The target is a DUF4431 domain-containing protein from Terriglobia: MSLPRTGVLLLLVLSLSCPAQVELSGCRSYEPAVVALHGTLVRKTFAGPPNYRDIRKGDKAETYWLLNLDSPICLNEDKAEPDLNPAQKNVRRVQLVLDQEAYEHFKAMLGKRVVATGSLFGAHTGHHHTPVLLRVSSLEQPHWN

The starting design is a 68-residue minibinder: QRYSFLFLKEFLDKNADRPLTATIRAMIRLMIRVRRRHAAAGGDDDDANIEMTDEDQAELAALLAEEQ

The two are predicted to dock like this:
């Protein structure tokens, strides 16, 4: 008659879990969040279809508006869509997306400092010439005197 | 019907300025996933050489049906 002792050898592996990721509290969020960005409104021509590489080699020219930001921003990762909307650091300019009527309405603001309000989204086609774009809901010149 | 990767890319290019519906977002995720799989397999950067699996095809076909 023998009763073996129930021995469970528990190997406690001390792992140093480093939850090192602290999201930057000052970073902006991707859509549907609404942001207001301050910068200079500019127009720039890029190489477009079919290859998006060189207008001199037959690619079509395409012209978009950009906002050159007064100060760089960062973006938090969109955890629901991290591949489309990854974390970004040091974003200095964004391509603007406006509807056709908005381009005519706001063209007098080209070259001026503006506040652009809208929502941010990540580049995902060849027509997107900056890593992050702003879908514009309004452009305003800053009020001051 | 079977759809090429280039068809998916061209579909998204034609809709680049429109607000992103949930269905369009799912197509973008599919495109990113297929591209990453091609690159991980040592594929080149020519989108014409990217192939979609039968599973990718079924997913795209369902998403296109939702867009109608």
């Amino acid at each position: 008659m023998s009763l073996p002792r129930t021995g469970v050898l528990l190997l406690l592996v001390l792992s140093l879990s480093c939850p090192a990721q602290v999201e930057l509290s000052g970073c902006r969020s991707y859509e549907p969040a609404v942001v207001a960005l301050h910068g200079t409104l500019v127009r720039k021509t890029f190489a477009g279809p079919p290859n998006y590489r060189d207008i001199r080699k037959g690619d079509k020219a395409e012209t978009y508006w950009l906002l050159n930001l007064d100060s760089p921003i960062c973006l938090n990762e969109d955890k629901a869509e991290p591949d489309l909307n990854p974390a970004q650091k040091n974003v200095r300019r964004v391509q603007l997306v406006l509807d056709q009527e908005a381009y005519e309405h706001f063209k007098a603001m080209l070259g001026k400092r503006v506040v652009a309000t809208g929502s941010l989204f990540g580049a995902h086609t060849g027509h997107h010439h900056t890593p992050v774009l702003l879908r514009v809901s309004s452009l305003e010149q800053p009020h001051w005197n | 019907q079977r759809y090429s990767f280039l068809f998916l890319k061209e579909f998204l290019d034609k809709n680049a300025d429109r607000p992103l519906t949930a269905t369009i977002r799912a197509m973008i995720r599919l495109m990113i996933r297929v591209r990453r799989r091609h690159a991980a397999a040592g594929g080149d950067d020519d989108d014409a050489n990217i192939e979609m699996t039968d599973e990718d095809q079924a997913e795209l076909a369902a998403l296109l049906a939702e867009e109608q």

The site consists mostly of target loops: a histidine-rich stretch from His124 to His128, an acidic patch with Glu81 and Asp83 beside Leu84, and a segment carrying Pro50, Tyr52 and Arg53. Target strands add Val97 and Arg135. The binder meets this surface with its first two helices and the loop between them. All structures and binding effects here, however believable, are computed rather than measured. Each candidate is built from and compared with the reference, the best design so far.

The first candidate has Asp17Val and Leu20Gln in the binder's connecting loop, where the old residues touch target Val97 and His124, respectively. The pair is predicted to be harmless, and the start remains the reference. Val17 keeps target Val97 and adds Asp99, while Gln20 trades target His124 for a backbone hydrogen bond to Glu31. Gains and losses may cancel.

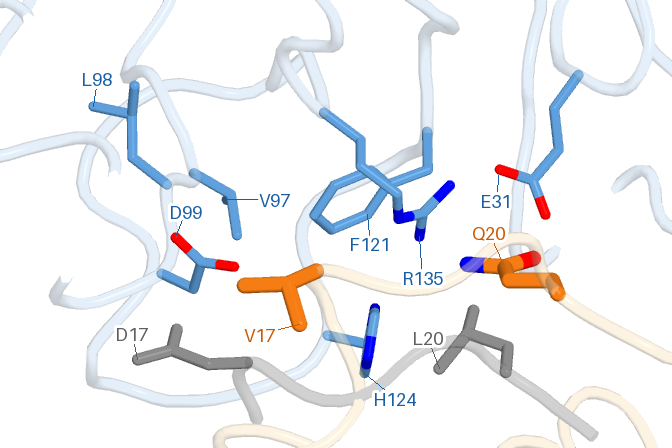
Leu20Gln and Asp17Val near target Glu31, Val97, Asp99 and His124, with old side chains gray, new ones orange and target residues blue. Only one of the repeated predictions is pictured each time, with dashes for its possible hydrogen bonds; the description keeps to bonds found in a majority of the models.

Next come Ile28Val, at a helix 2 position resting against target His124, and Asp44Gly, at a loop position with no lasting contact. This candidate is predicted to bind much better and becomes the reference. Val28 still meets target His124, and Gly44 stays unengaged. A smaller side chain may fit better, or glycine may relax the loop, but the contacts don't settle it.

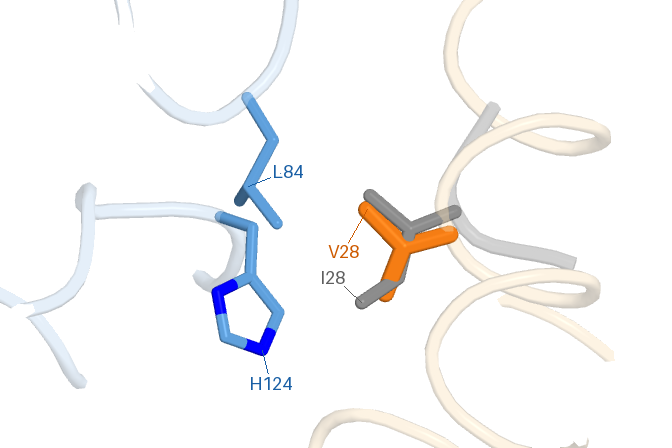
Ile28Val beside target Leu84 and His124.

Leu20Gln is now paired with Arg36His. In the reference, Leu20 lies against target Phe121 and His124, and Arg36 in helix 2 forms a salt bridge with target Asp83. The combination is predicted to be very harmful. It cannot be placed reliably on the target, so losing a hydrophobic contact and a dependable charge is only a possible explanation.

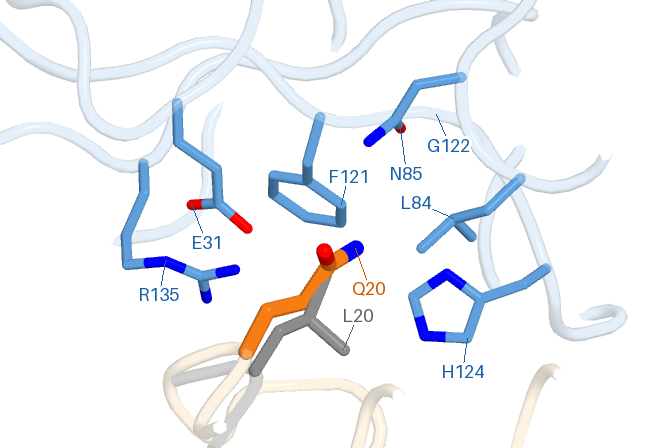
Leu20Gln with target Glu31, Leu84, Phe121 and His124 nearby.

Another candidate combines Leu20Gln with Asp45Asn, at a loop position that only grazes target Arg53. Predicted binding is far worse, again without a trustworthy pose. Suspicion falls on the shared Gln20, but it is tolerated in the first candidate, so any cost probably depends on the surrounding sequence.

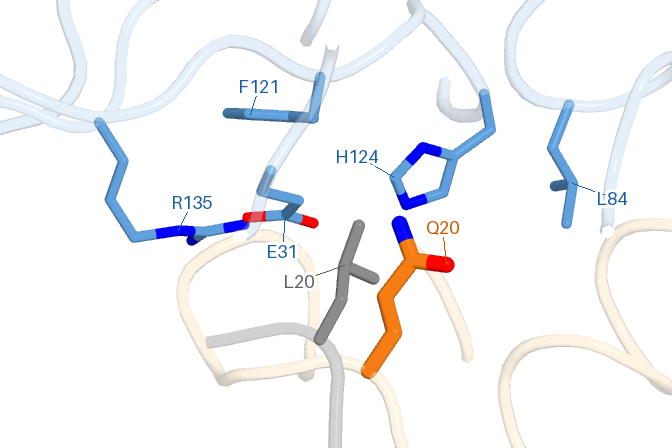
Leu20Gln among target Glu31, Leu84, Phe121, His124 and Arg135.

Asp13Trp changes a helix 1 residue that hydrogen-bonds to target Tyr52 and touches His127, while Arg25Met replaces a helix 2 residue salt-bridged to target Glu31 and Glu81. Together they are predicted to be very harmful, and the binding geometry is uncertain. Tryptophan may crowd the target loop, and methionine cannot pair with an acid.

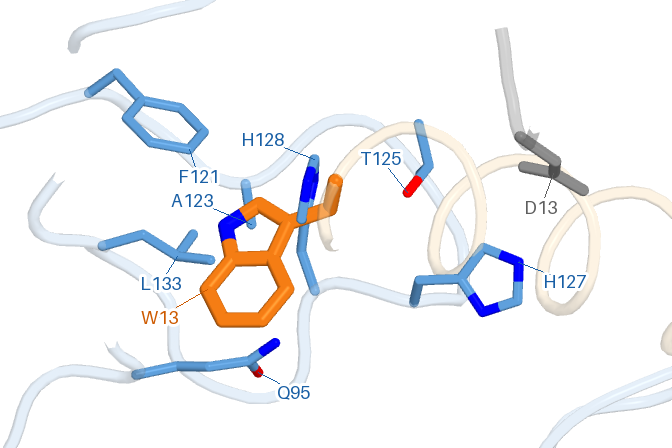
Asp13Trp laid onto the earlier design's pose, near target Phe121, Thr125, His127 and His128.

Asp13Asn alters the same aspartate, alongside Met31Gln in helix 2, where methionine brushes target His124. The candidate is predicted to bind much worse. Asn13 still touches target Tyr52 and hydrogen-bonds with Gly126 and His127, and Gln31 remains marginal. Elsewhere, packing against target Val97 and Asp83 is lost. Since asparagine keeps aspartate's shape, the missing charge may matter, though Gln31 could contribute.

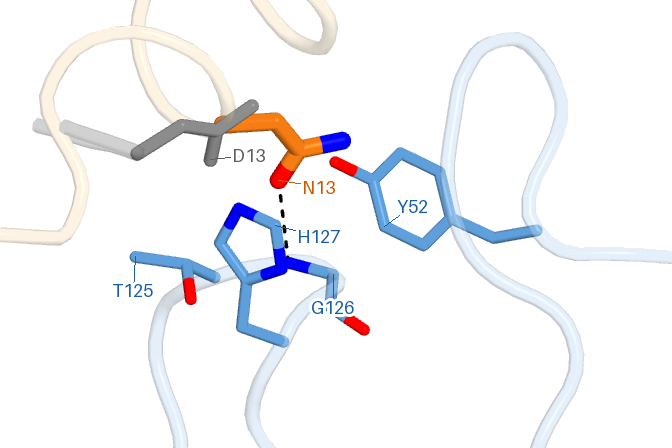
Asp13Asn beside target Tyr52, Thr125, Gly126 and His127.

Arg18Tyr changes a loop residue whose backbone bonds to target Arg135, and Arg36Asn changes the partner of target Asp83. The predicted effect is very harmful. Tyr18 keeps the backbone bond and adds target Glu31 and Phe121, but Asn36 disengages, and binder Ala16 loses target His127 and His128. The new contacts may come at the expense of the hold on the histidine loop.

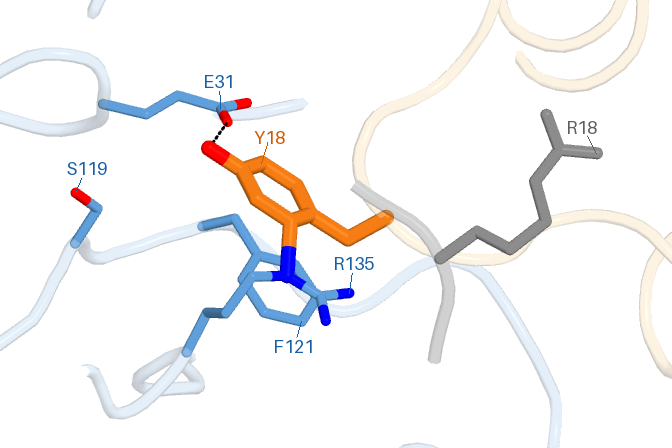
Arg18Tyr with target Glu31, Ser119, Phe121 and Arg135.

Lys14Gln in helix 1 and Val34Ile in helix 2 replace residues with no persistent target contact. They are predicted to be harmless and are not kept. Neither new residue engages the target, which probably explains the result, although binder Arg25 and Arg29 gain some packing around target Glu81.

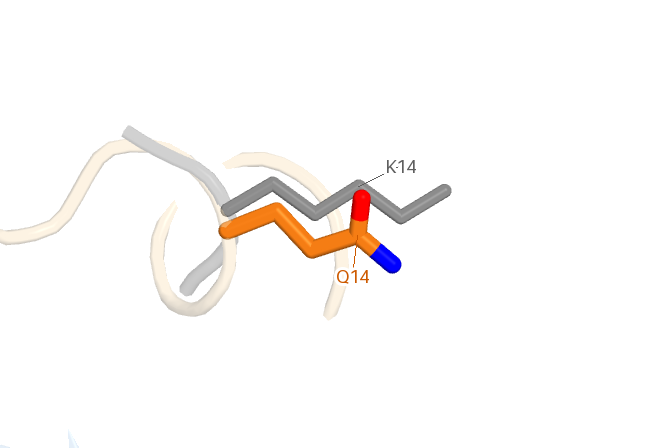
Lys14Gln, with no target residue close enough to draw.

Leu12Tyr, at a helix 1 position skimming target Thr125, is tried with Arg18Tyr, at the backbone link to target Arg135. This candidate is predicted to bind far worse and has no dependable pose. Both Tyr18 candidates fare poorly, suggesting that the ring disturbs the loop, but neither isolates it.

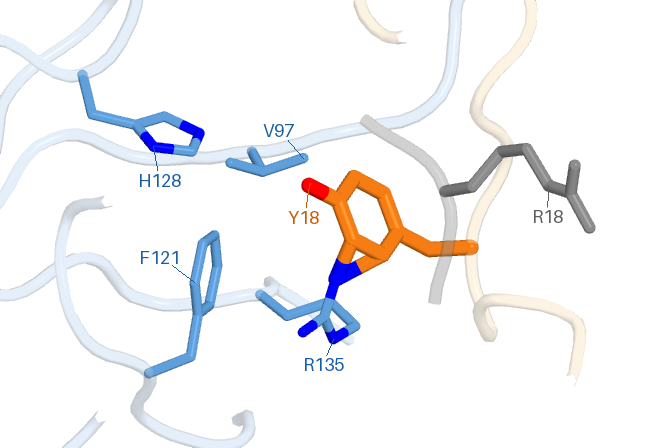
Arg18Tyr near target Val97, Phe121, His128 and Arg135.

Lys9Arg and Arg36Lys exchange one basic residue for another. Lys9 in helix 1 scarcely reaches target Pro50, while Arg36 pairs with target Asp83. The swaps are predicted to be helpful, and both enter the reference. Arg9 hydrogen-bonds to the backbone of target Pro50, Lys36 keeps the salt bridge, and binder Ile32 picks up target Leu84. Arginine's longer reach at position 9 is a plausible contributor.

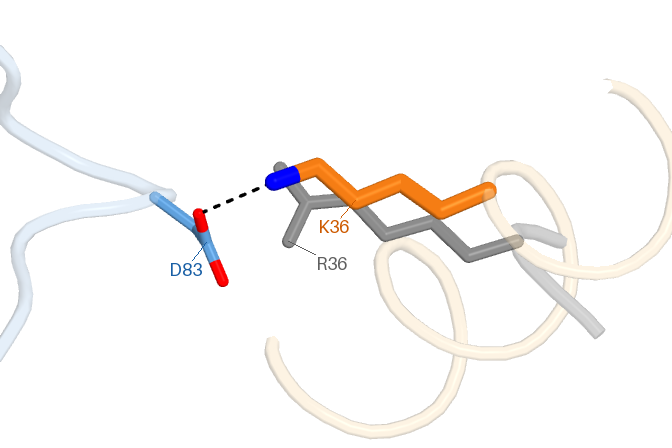
Arg36Lys beside target Asp83.

Ala16Pro comes with Glu51Val, both in loops. Ala16 touches target Thr125 and His127 and bonds through its backbone to His128, whereas Glu51 has no steady partner. The candidate is predicted to bind better and takes over as reference. Pro16 retains those contacts and also nestles against target His128, while Val51 stays off the interface. Binder Arg25 loses its bridge to target Glu31 and replaces Ile32 against target Leu84. Proline may hold the loop in a suitable shape.

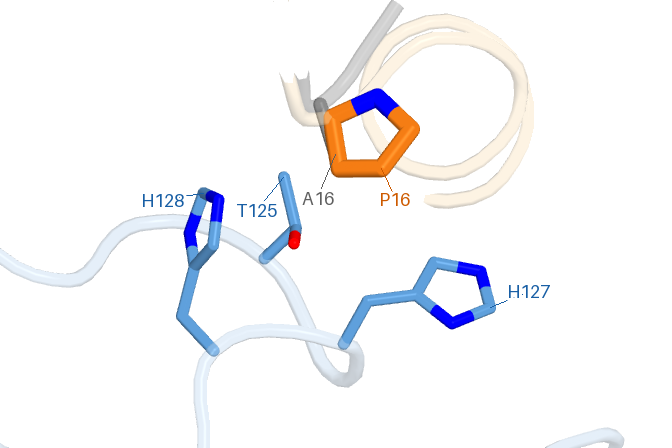
Ala16Pro against target Thr125, His127 and His128.

In helix 2, Ile24Arg changes a residue without a regular contact, and Met31Lys one that brushes target His124. This pair is predicted to be helpful and is carried forward. Arg24 finds no partner, but Lys31 hydrogen-bonds to the backbone of target His124. Binder Pro19 and Asp45 also gain contacts with target Arg135 and Arg53, respectively. An amine reaching a backbone carbonyl could explain the gain.

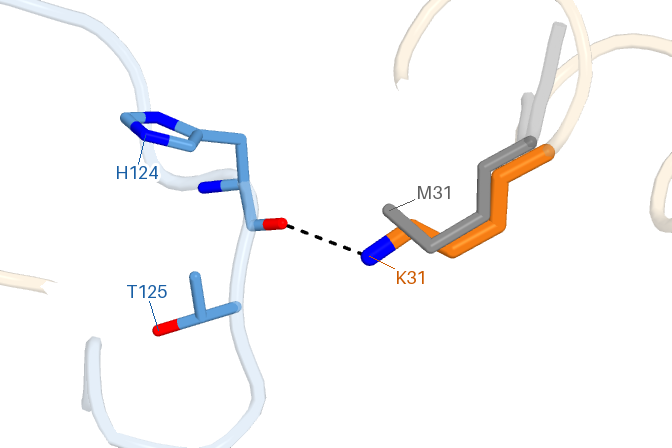
Met31Lys beside target His124 and Thr125.

Pro16Leu replaces the proline against the target's histidine loop, and Ile32Val shortens a helix 2 residue touching target Asp83. Predicted binding is much worse. Leu16 keeps only target His127, losing even the backbone bond to His128. Val32 falls out of contact, and binder Pro19 leaves target Arg135. Both the loop and the helix seem to loosen.

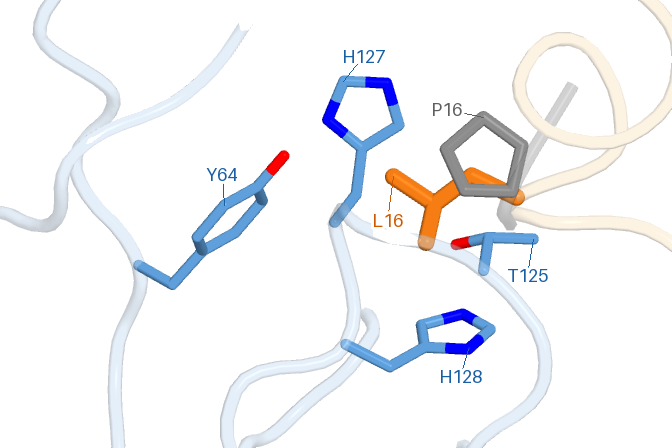
Pro16Leu with target Tyr64, Thr125, His127 and His128.

Pro19Gln changes the loop residue resting on target Arg135, while Lys31Arg changes the donor to the target His124 backbone. They are predicted to be very harmful. Arg31 preserves that bond, but Gln19 hardly reaches target Arg135, and binder Pro16 loses its packing with target His128. Lost loop rigidity is a reasonable guess, though the bulkier Arg31 is not cleared.

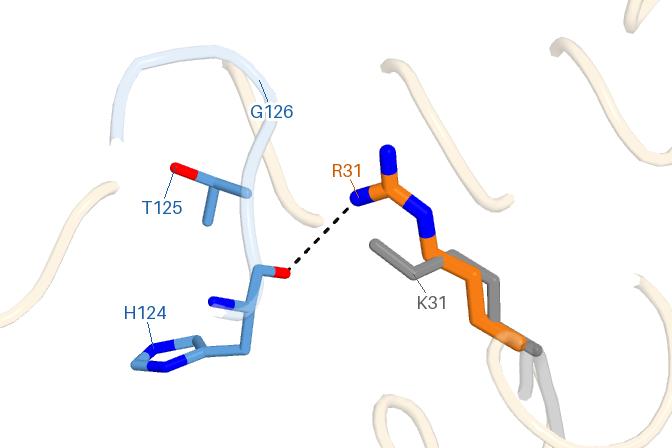
Lys31Arg near target His124, Thr125 and Gly126.

Asp13Glu lengthens the residue now engaging target Tyr52 and Thr125 through His127, and Arg29Asn replaces a helix 2 residue salt-bridged to target Glu81. The pair is predicted to be harmless, leaving the reference unchanged. Glu13 still hydrogen-bonds to target Tyr52, though no longer to Gly126 or His127, and Asn29 hydrogen-bonds to target Glu81. An acid at 13 and a polar partner at 29 may suffice.

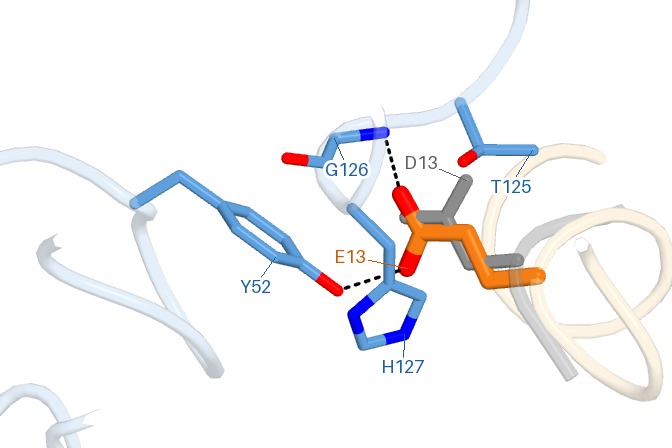
Asp13Glu beside target Tyr52, Thr125, Gly126 and His127.

Asp13Asn, within that same network, is combined with Val28Ile, which restores the starting residue against target His124. This candidate is predicted to bind far worse. Asn13 keeps the hydrogen bonds and Ile28 adds target Leu84, yet binder Pro16 and Pro19 lose packing with target His128 and Arg135, respectively. Lost charge or added bulk may shift the loop, and either reading fits the earlier candidates.

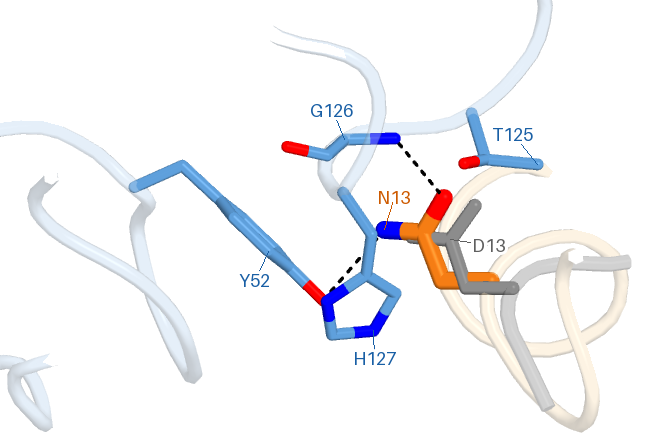
Asp13Asn with target Tyr52 and Thr125 through His127.

Pro16Lys and Lys36Tyr replace the residues facing the target's histidine loop and Asp83. They are predicted to be harmless and are not adopted. Lys16 keeps target His127 and, unlike Leu16, the backbone bond to His128. Tyr36 has no stable contact, binder Ile32 loses target Asp83, and binder Asp13 gains packing with target His127. The backbone bond may matter more than proline itself, and the salt bridge at 36 appears dispensable here.

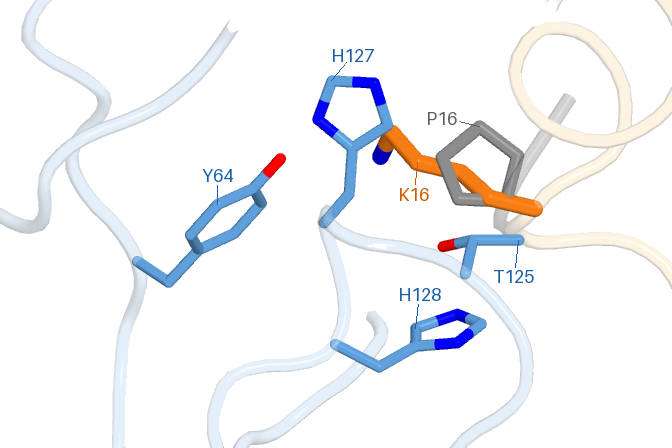
Pro16Lys near target Tyr64, Thr125, His127 and His128.

The best design overall carries Lys9Arg, Ala16Pro, Ile24Arg, Ile28Val, Met31Lys, Arg36Lys, Asp44Gly and Glu51Val. It is predicted to bind much better than the start, with a confidently modelled interface.

Its sequence is: QRYSFLFLREFLDKNPDRPLTATRRAMVRLKIRVRKRHAAAGGGDDDANIVMTDEDQAELAALLAEEQ

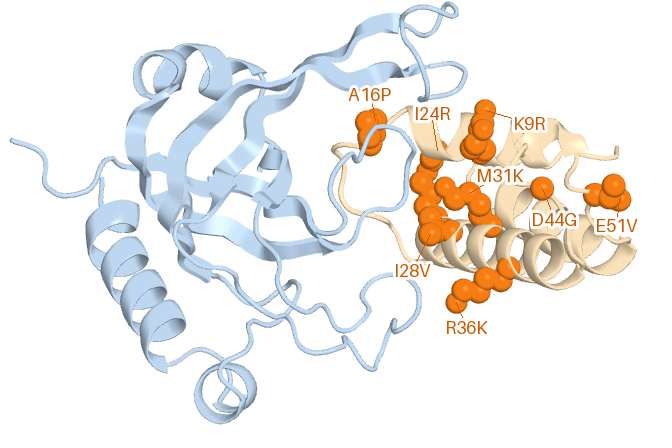
The final complex, with the target pale blue, the binder pale orange and side chains that differ from the start as orange spheres.

The predictions favor a binder fitted closely to the target's His124 to His128 loop, although paired swaps make each preference an inference. That means an acid at binder position 13, proline or another residue preserving the backbone bond at 16, a compact valine at 28, and lysine at 31 to reach the target backbone. Around these, they favor binder Arg9 reaching target Pro50, Pro19 against target Arg135, and a hydrophobic Leu20. The target's acidic patch is met by binder Arg25, Arg29, Ile32 and Lys36, with some freedom to give up the charge at 29 or 36.

The swaps to be wary of are those seen in much poorer predicted binders: asparagine or tryptophan at 13, leucine at 16, tyrosine at 18, glutamine at 19, glutamine at 20 alongside Val28, and a return to isoleucine at 28. Above all, the predictions disfavor gaining contacts elsewhere while loosening the hold on target His128.